User: The target is the major tail protein from Azeevirinae: MTTSPRYTAAEAAYVNSRSGETTPVHWGVLDNETGLFAPFGSPSRDLAEYAAERIAANPNAGWTFVEPVDLVTEEPAAPRFEWTGADYLESGGYRSTGYGAVDHKLGRFFPFSDDPSDPDGSAFTADVAANPHKYAFATDYTITK
The starting antibody Fv is: VH: QVQLQESGPGLVKPSETLSLTCTVSGFSISDGRWHWVRQAPGKGLEWLGVIDHEGNSNYNTPFTSRLTISVDTSKNQFSLKLSSVTAADTAVYYCARHKNYVIDHWGQGTLVTVSS VL: EIVLTQSPDFQSVTPKEKVTITCRASQSVYSALHWYQQKPDQSPKLLIKHAGWLQSGIPSRFSGSGSGTDFTLTINSLEAEDAATYYCQQTNSFPFTFGQGTKLEIK

Predicted structure:
């Protein structure tokens, strides 16, 4: 069982209390327990992620959090392993199509069936994730819709 | 419904060439790799070889000098020729489809007897 | 070439009993090992793919397990219609090979 981290990189603006003006949207750190935003002025997602780690490691170090405006909500990152269709190269140089599990980190496709809604698709994908050395895979593949 | 169907002469004389055709329906020949497997009477299954729609093939080692597998994409068919046959080549011959790293469909099989 | 050795060659079994058939590969085939059922005068039928995954339409009394070199097909409560010859097959490398078969008969 996994939980969402308390502090995450996010994009938001905030109202400057002195001027009353809303800042441009920029990267910073969201406290998911309070909904407040730390506006570090980070130029990139990577720097905001690093800042989130620093805050999590030292939460009482006097960080400034403000009410966010225009908080950008992202769709969750794609999972490392997912059930999908692909065109792939089999051993012996044959290109084939099918549905199976993809490992997005290692770039591997594990063919399983011709059924995009295979009732075993979720279970197979989970077993690939837990036992990556158990199954044959292709490395030359293209995800299809 | 039958999706792979073997056809050809059921009797072949020794030293002649055994010739069979598999007609594929319900699937395109471009959707998979296509196998020949045989089974002598009372014996187990023996893999002969495979071909894809582009003509790329792989043959079981004992048959490399006598076996030709070919494909005709316009007719959605693939075929087998086995030259210089003997009584040892008497068997039921199956065609089969391979996808997703497994053979998932088989023809009904056709008996070929090699006899003078 | 990868040799697949099945055990037993033959077994006479009582209905409702649990049946276990083994297949040993001469070298690792990972999970590229599949099980087929062949009834008299019929073509083979895929039962289990990728060592442990039941093909669509196959009764749940059939199961498969193993990876690497040692594989098992299990019939948990044998039915009369399960009398057949069972073959394992590897698709890890060419040439594809089959086990010699295991014939099950009903007592």
């Amino acid at each position: 069982m996994t939980t969402s981290p308390r502090y995450t990189a996010a994009e938001a603006a905030y109202v400057n209390s002195r001027s009353g003006e809303t800042t441009p949207v920029h990267w910073g750190v969201l406290d998911n327990e309070t909904g407040l935003f730390a506006p570090f002025g980070s130029p990139s997602r990577d720097l905001a992620e690093y800042a989130a780690e620093r805050i999590a490691a030292n939460p009482n170090a006097g960080w400034t959090f403000v009410e966010p405006v225009d908080l950008v909500t992202e769709e969750p990152a794609a999972p490392r392993f997912e059930w999908t269709g692909a065109d792939y190269l089999e051993s012996g140089g044959y290109r084939s199509t099918g549905y199976g599990a993809v490992d997005h980190k290692l770039g591997r496709f594990f063919p399983f069936s011709d059924d995009p809604s295979d009732p075993d698709g979720s279970a197979f994908t989970a077993d690939v994730a837990a036992n990556p050395h158990k199954y044959a895979f292709a490395t030359d593949y293209t995800i299809t819709k | 419904q039958v999706q792979l169907q073997e056809s050809g002469p059921g009797l072949v004389k020794p030293s002649e060439t055994l010739s069979l055709t598999c007609t594929v329906s319900g699937f395109s020949i471009s959707d998979g790799r296509w196998h020949w497997v045989r089974q002598a009477p009372g014996k187990g299954l023996e893999w002969l070889g495979v071909i894809d729609h582009e003509g790329n093939s792989n043959y079981n080692t004992p048959f490399t000098s006598r076996l030709t597998i070919s494909v005709d994409t316009s007719k959605n068919q693939f075929s087998l020729k086995l030259s210089s046959v003997t009584a040892a080549d008497t068997a039921v011959y199956y065609c089969a489809r391979h996808k997703n790293y497994v053979i998932d469909h088989w023809g009904q099989g056709t008996l070929v007897t090699v006899s003078s | 070439e990868i040799v697949l050795t099945q055990s037993p060659d033959f077994q006479s079994v009582t209905p409702k009993e649990k049946v276990t058939i083994t297949c040993r590969a001469s070298q690792s085939v990972y999970s590229a090992l599949h099980w087929y059922q062949q009834k008299p005068d019929q073509s083979p039928k895929l039962l289990i793919k990728h060592a442990g995954w039941l093909q669509s339409g196959i009764p749940s009394r059939f199961s498969g397990s193993g990876s690497g070199t040692d594989f098992t097909l299990t019939i948990n409560s044998l039915e009369a219609e399960d009398a057949a010859t069972y073959y394992c097959q590897q698709t890890n490398s060419f040439p594809f090979t089959f086990g010699q078969g295991t014939k099950l008969e009903i007592k």
Where do they meet?

Model: The site includes target strand residues Tyr88, Glu90, Tyr94 and Pro111 to Ser113, the adjoining Asp114, helical residues between Asp120 and Asp127, and a loop from His133 to Ala136. Numbering is sequential along each chain, and antibody residues are marked heavy or light. Every structure here is a prediction, and every binding outcome is computed from those structures rather than measured.

User: What does light p.Trp53Val do?

Model: Predicted binding is greatly reduced from the start, which remains the current lead. Light Trp53, in CDR-L2, lies against target Phe112, Asp120, Ala123, Phe124 and Asp127 and hydrogen-bonds to Tyr135. With valine, no reliable binding position emerges, perhaps because so small a side chain cannot cover that surface.

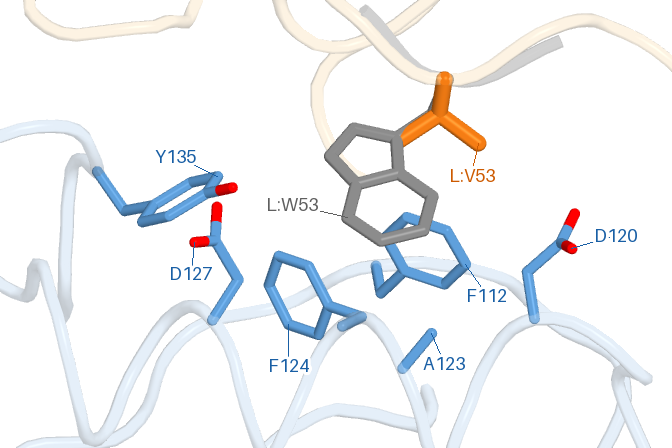
Light p.Trp53Val, with the old side chain gray, the new one orange, and target residues including Phe112 and Phe124 blue. These views use one predicted model apiece and draw its polar contacts as dashes; the text goes by what most predictions agree on, which may be fewer bonds.

User: And light p.Trp53Phe?

Model: This mutant scores below the current lead. Phenylalanine keeps most of the packing, but loses target Asp127 and touches Tyr135 without a hydrogen bond. Tryptophan's larger ring system and its NH probably both contribute.

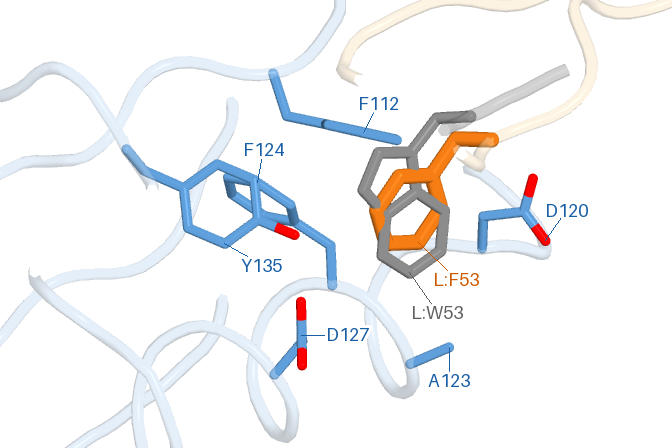
Light p.Trp53Phe beside target Phe112, Asp127 and Tyr135.

User: How does heavy p.Tyr101Val fare?

Model: Predicted binding is about unchanged, and the edit is not kept. This CDR-H3 tyrosine touches target Tyr88, Glu90, Pro111 and Ala136, whereas valine reaches only Pro111. Elsewhere, hydrogen bonds to target Ser91 and Tyr94 disappear, while new ones to Tyr88 and Phe112 may compensate.

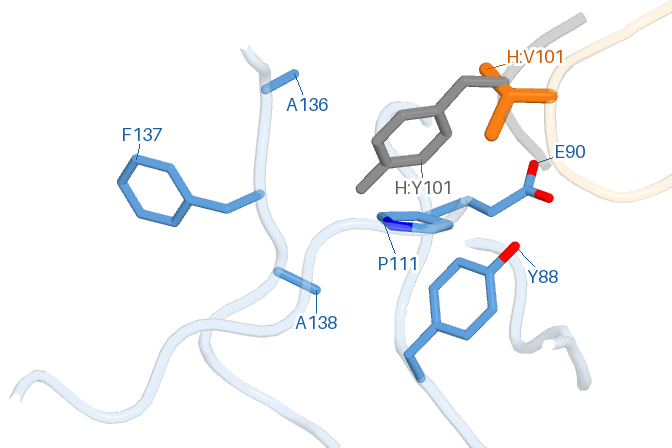
Heavy p.Tyr101Val with target Tyr88, Glu90, Pro111 and Ala136.

User: What about light p.Ser31Tyr with light p.Trp53Ile?

Model: The pair is far inferior by the score. In the current lead, light Ser31 of CDR-L1 hydrogen-bonds to the target Lys134 backbone, and light Trp53 covers the helical patch. The mutant cannot be placed reliably. Losing tryptophan may be enough to explain this, but the edits are not separated.

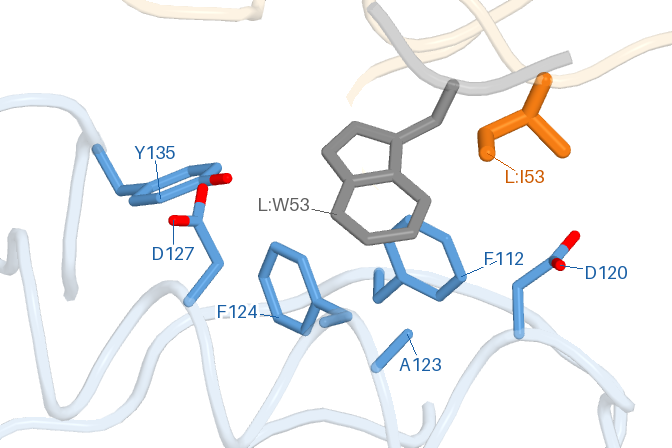
Light p.Trp53Ile near target Phe112, Phe124 and Tyr135.

User: And light p.Ser31Arg with light p.Lys49Glu?

Model: Together they are predicted to be very harmful. They replace the serine against target Lys134 and Tyr135 and a framework lysine against target Phe112, and no convincing complex results. Added bulk or the charge reversal could be responsible.

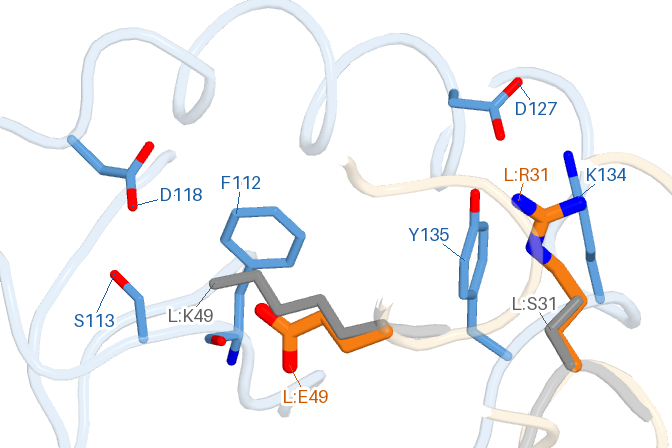
Light p.Ser31Arg and p.Lys49Glu, overlaid on the earlier design's pose, with target Phe112, Lys134 and Tyr135.

User: What happens with light p.Trp53Lys?

Model: It scores far below the current lead, and its placement is uncertain. Although the tryptophan touches target Asp120 and Asp127, a flexible, positive side chain apparently cannot substitute for a broad ring against Phe112 and Phe124.

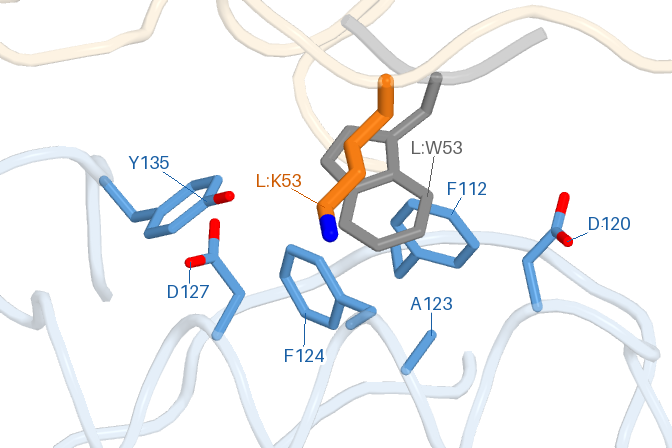
Light p.Trp53Lys among target Phe112, Asp120, Phe124 and Asp127.

User: How about heavy p.Gly32Asp with light p.Ala32Leu?

Model: The pair is predicted to be harmless, but is not carried forward. Heavy position 32 loses its backbone hydrogen bond to target Tyr94, while light Leu32 reaches target Ala136, where alanine has no steady contact. The loss and gain may cancel.

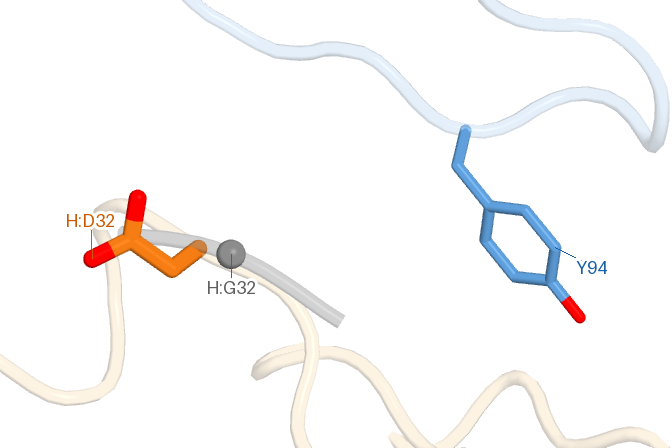
Heavy p.Gly32Asp beside target Tyr94.

User: What does light p.Ser31Trp do?

Model: It makes a poorer predicted binder. Tryptophan still touches target Lys134, but loses serine's hydrogen bonds to that backbone and its contact with Tyr135. A small residue probably lets the two loops approach closely.

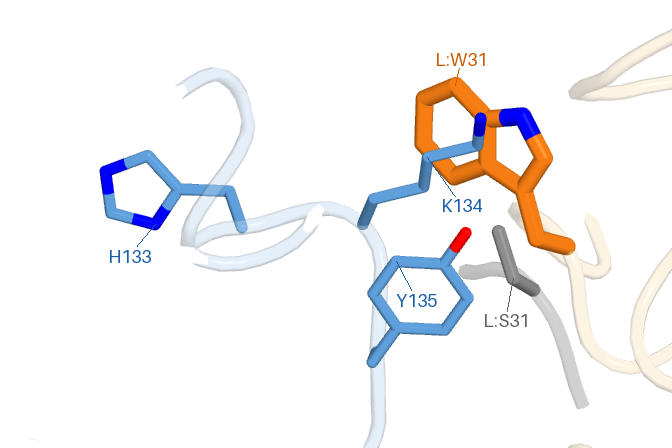
Light p.Ser31Trp with target His133, Lys134 and Tyr135.

User: And light p.Asn92Leu?

Model: Predicted binding is improved, and this mutant becomes the current lead. The CDR-L3 asparagine has no steady target contact, whereas leucine's backbone hydrogen-bonds to target Ser91. Light Tyr30 also gains contact with target Tyr135, and heavy Arg33 settles against target Glu90. Since the new bond uses the backbone, the side chain may act indirectly, through loop shape.

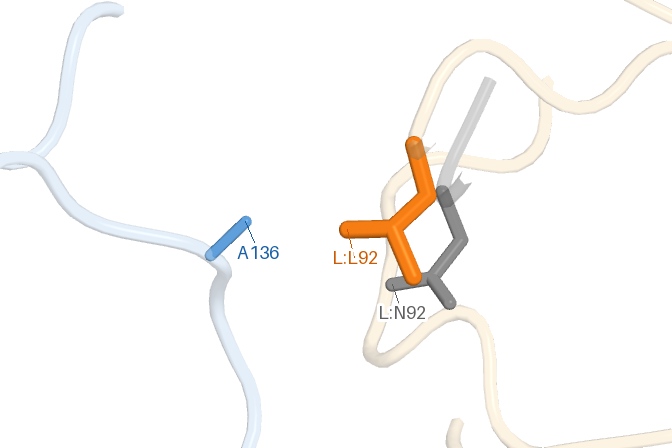
Light p.Asn92Leu with target Ala136.

User: What about heavy p.Arg33Gln with light p.Trp53Ile?

Model: Predicted binding falls sharply. In CDR-H1, glutamine trades arginine's salt bridge with target Glu90 for a hydrogen bond to the target Arg95 backbone. Of tryptophan's partners, isoleucine keeps only target Phe112, and the antibody shifts position. Neither edit's share is isolated.

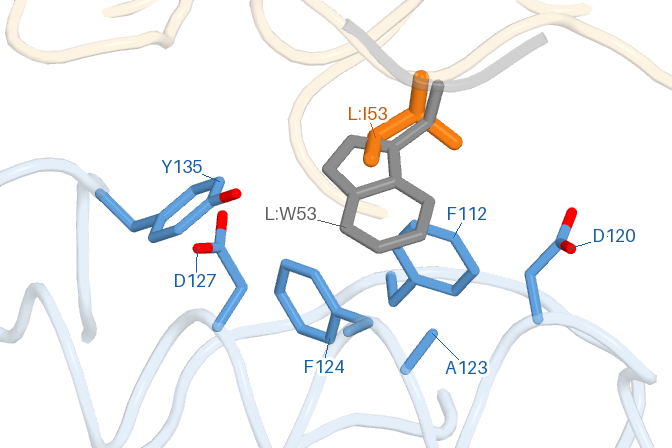
Light p.Trp53Ile with target Phe112, Ala123, Phe124 and Tyr135.

User: How does light p.Phe94Tyr fare?

Model: It scores about level with the current lead and is not kept. The CDR-L3 phenylalanine only grazes target Ser91 and Gly92, while tyrosine rests against target Gly92 and Tyr94. The contacts do not explain why fuller packing brings no gain.

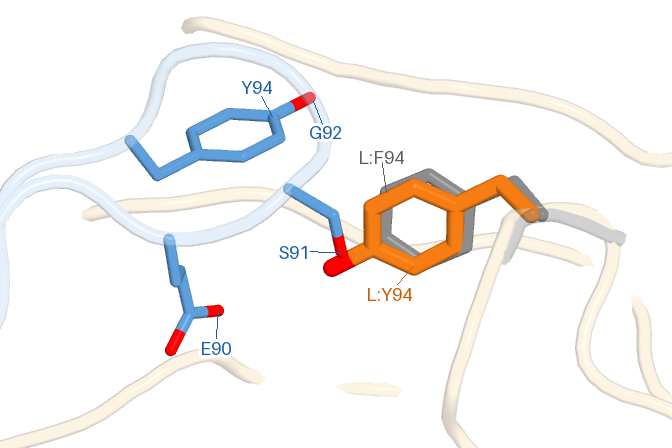
Light p.Phe94Tyr near target Ser91, Gly92 and Tyr94.

User: And heavy p.Arg33Leu with heavy p.Tyr101Leu?

Model: This mutant is superior by the score, so both edits join the current lead. Heavy Leu33 keeps target Tyr94 but gives up the Glu90 salt bridge, and heavy Leu101 keeps target Glu90 and Pro111 but loses Ala136. Light Phe94 gains packing against target Gly92, and heavy Asp31 no longer sits near the like-charged target Asp114. A better overall fit may outweigh the losses, though neither edit can be credited alone.

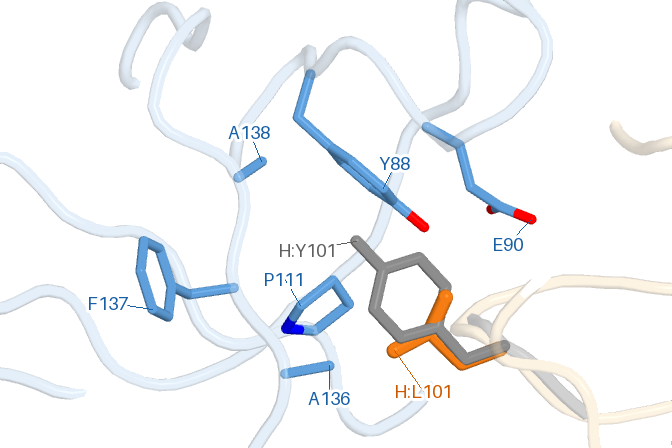
Heavy p.Tyr101Leu with target Glu90, Pro111 and Ala136.

User: What do heavy p.Lys99Ala and light p.Tyr30Leu do together?

Model: Predicted binding is essentially unchanged, and neither is kept. Alanine loses lysine's salt bridge to target Asp114 and hydrogen bonds to Thr97. Light Leu30 retains target Ala136 but not Lys134 or Tyr135. Why such losses are tolerated is unclear from the contacts.

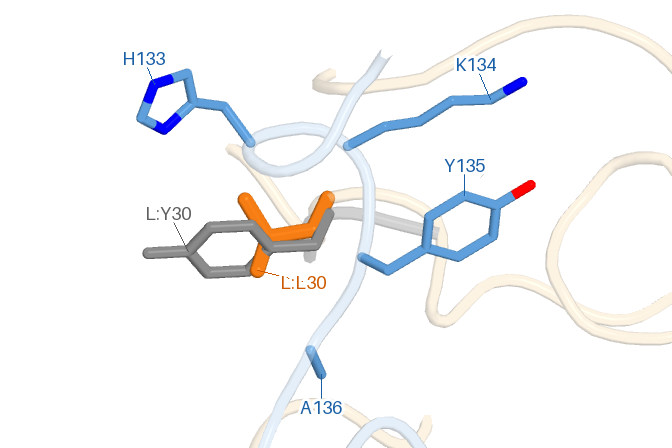
Light p.Tyr30Leu beside target Lys134, Tyr135 and Ala136.

User: How about heavy p.Asn100His?

Model: It is predicted to be harmless, leaving the current lead in place. Both residues lie along target Pro111, Phe112 and Ser113. Hydrogen bonds to target Ser113 and Asp114 give way to ones with Tyr88, Glu90 and Phe112, apparently an even exchange.

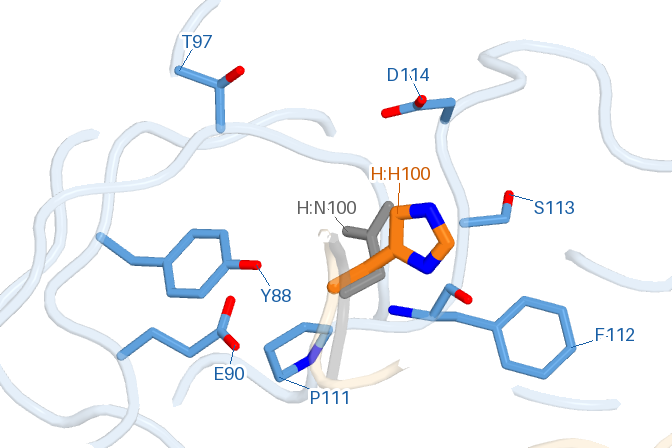
Heavy p.Asn100His with target Tyr88, Glu90 and Pro111 to Asp114.

User: And heavy p.Leu33Trp with light p.Phe94Trp?

Model: This is a much poorer predicted binder. Heavy Trp33 keeps target Tyr94 and adds a hydrogen bond to Glu90, but light position 94 and heavy Asp52 both lose target Tyr94. Two bulky rings may crowd this region, though either could dominate.

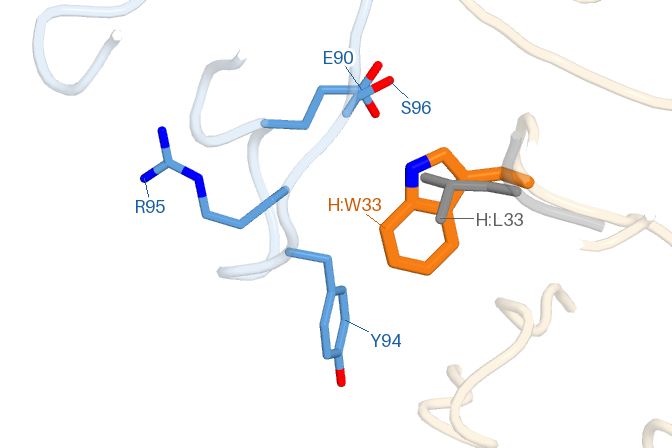
Heavy p.Leu33Trp near target Glu90 and Tyr94.

User: What does heavy p.Asn100Phe do?

Model: It scores above the current lead and is carried forward. Phenylalanine gives up asparagine's hydrogen bonds to target Ser113 and Asp114, covers Pro111 through Asp114, and bonds through its backbone to target Tyr88. Histidine touches the same stretch without a gain, so the benefit may come from a larger, less polar ring.

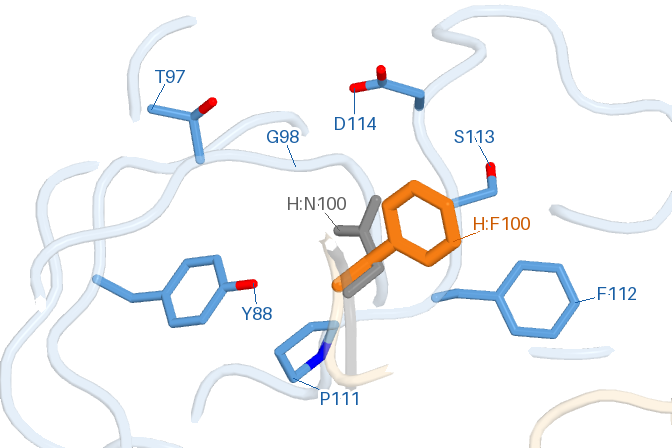
Heavy p.Asn100Phe with target Tyr88 and Pro111 to Asp114.

User: Which design is best overall?

Model: The one combining light p.Asn92Leu with heavy p.Arg33Leu, p.Asn100Phe and p.Tyr101Leu. It scores far above the start, and its interface is predicted with confidence.

Its sequence is: VH: QVQLQESGPGLVKPSETLSLTCTVSGFSISDGLWHWVRQAPGKGLEWLGVIDHEGNSNYNTPFTSRLTISVDTSKNQFSLKLSSVTAADTAVYYCARHKFLVIDHWGQGTLVTVSS VL: EIVLTQSPDFQSVTPKEKVTITCRASQSVYSALHWYQQKPDQSPKLLIKHAGWLQSGIPSRFSGSGSGTDFTLTINSLEAEDAATYYCQQTLSFPFTFGQGTKLEIK

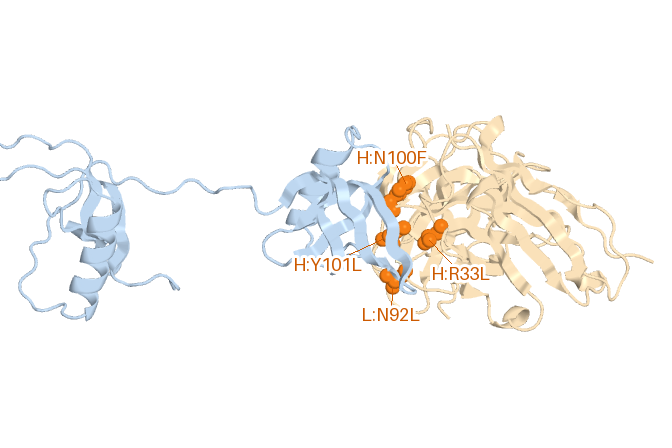
The final complex, with the target pale blue, the binder pale orange and side chains that differ from the start as orange spheres.

User: What does this target want from a binder?

Model: The predictions most clearly favor tryptophan at light 53, spanning target Phe112 and the helical patch while bonding to Tyr135, and a small residue such as serine at light 31, against the target Lys134 backbone. They also favor a nonpolar aromatic ring at heavy 100, over target Pro111 to Asp114, and leucine at light 92, whose backbone meets target Ser91. Leucines at heavy 33 and 101, against target Tyr94 and Pro111 respectively, are supported as a pair.

The salt bridges from heavy 33 and 99 appear dispensable in the combinations tried, and extra contacts do not always improve predicted binding. The predictions argue against shrinking light 53 or enlarging light 31, including in combination with a charge reversal at light 49, and against placing tryptophans at both heavy 33 and light 94.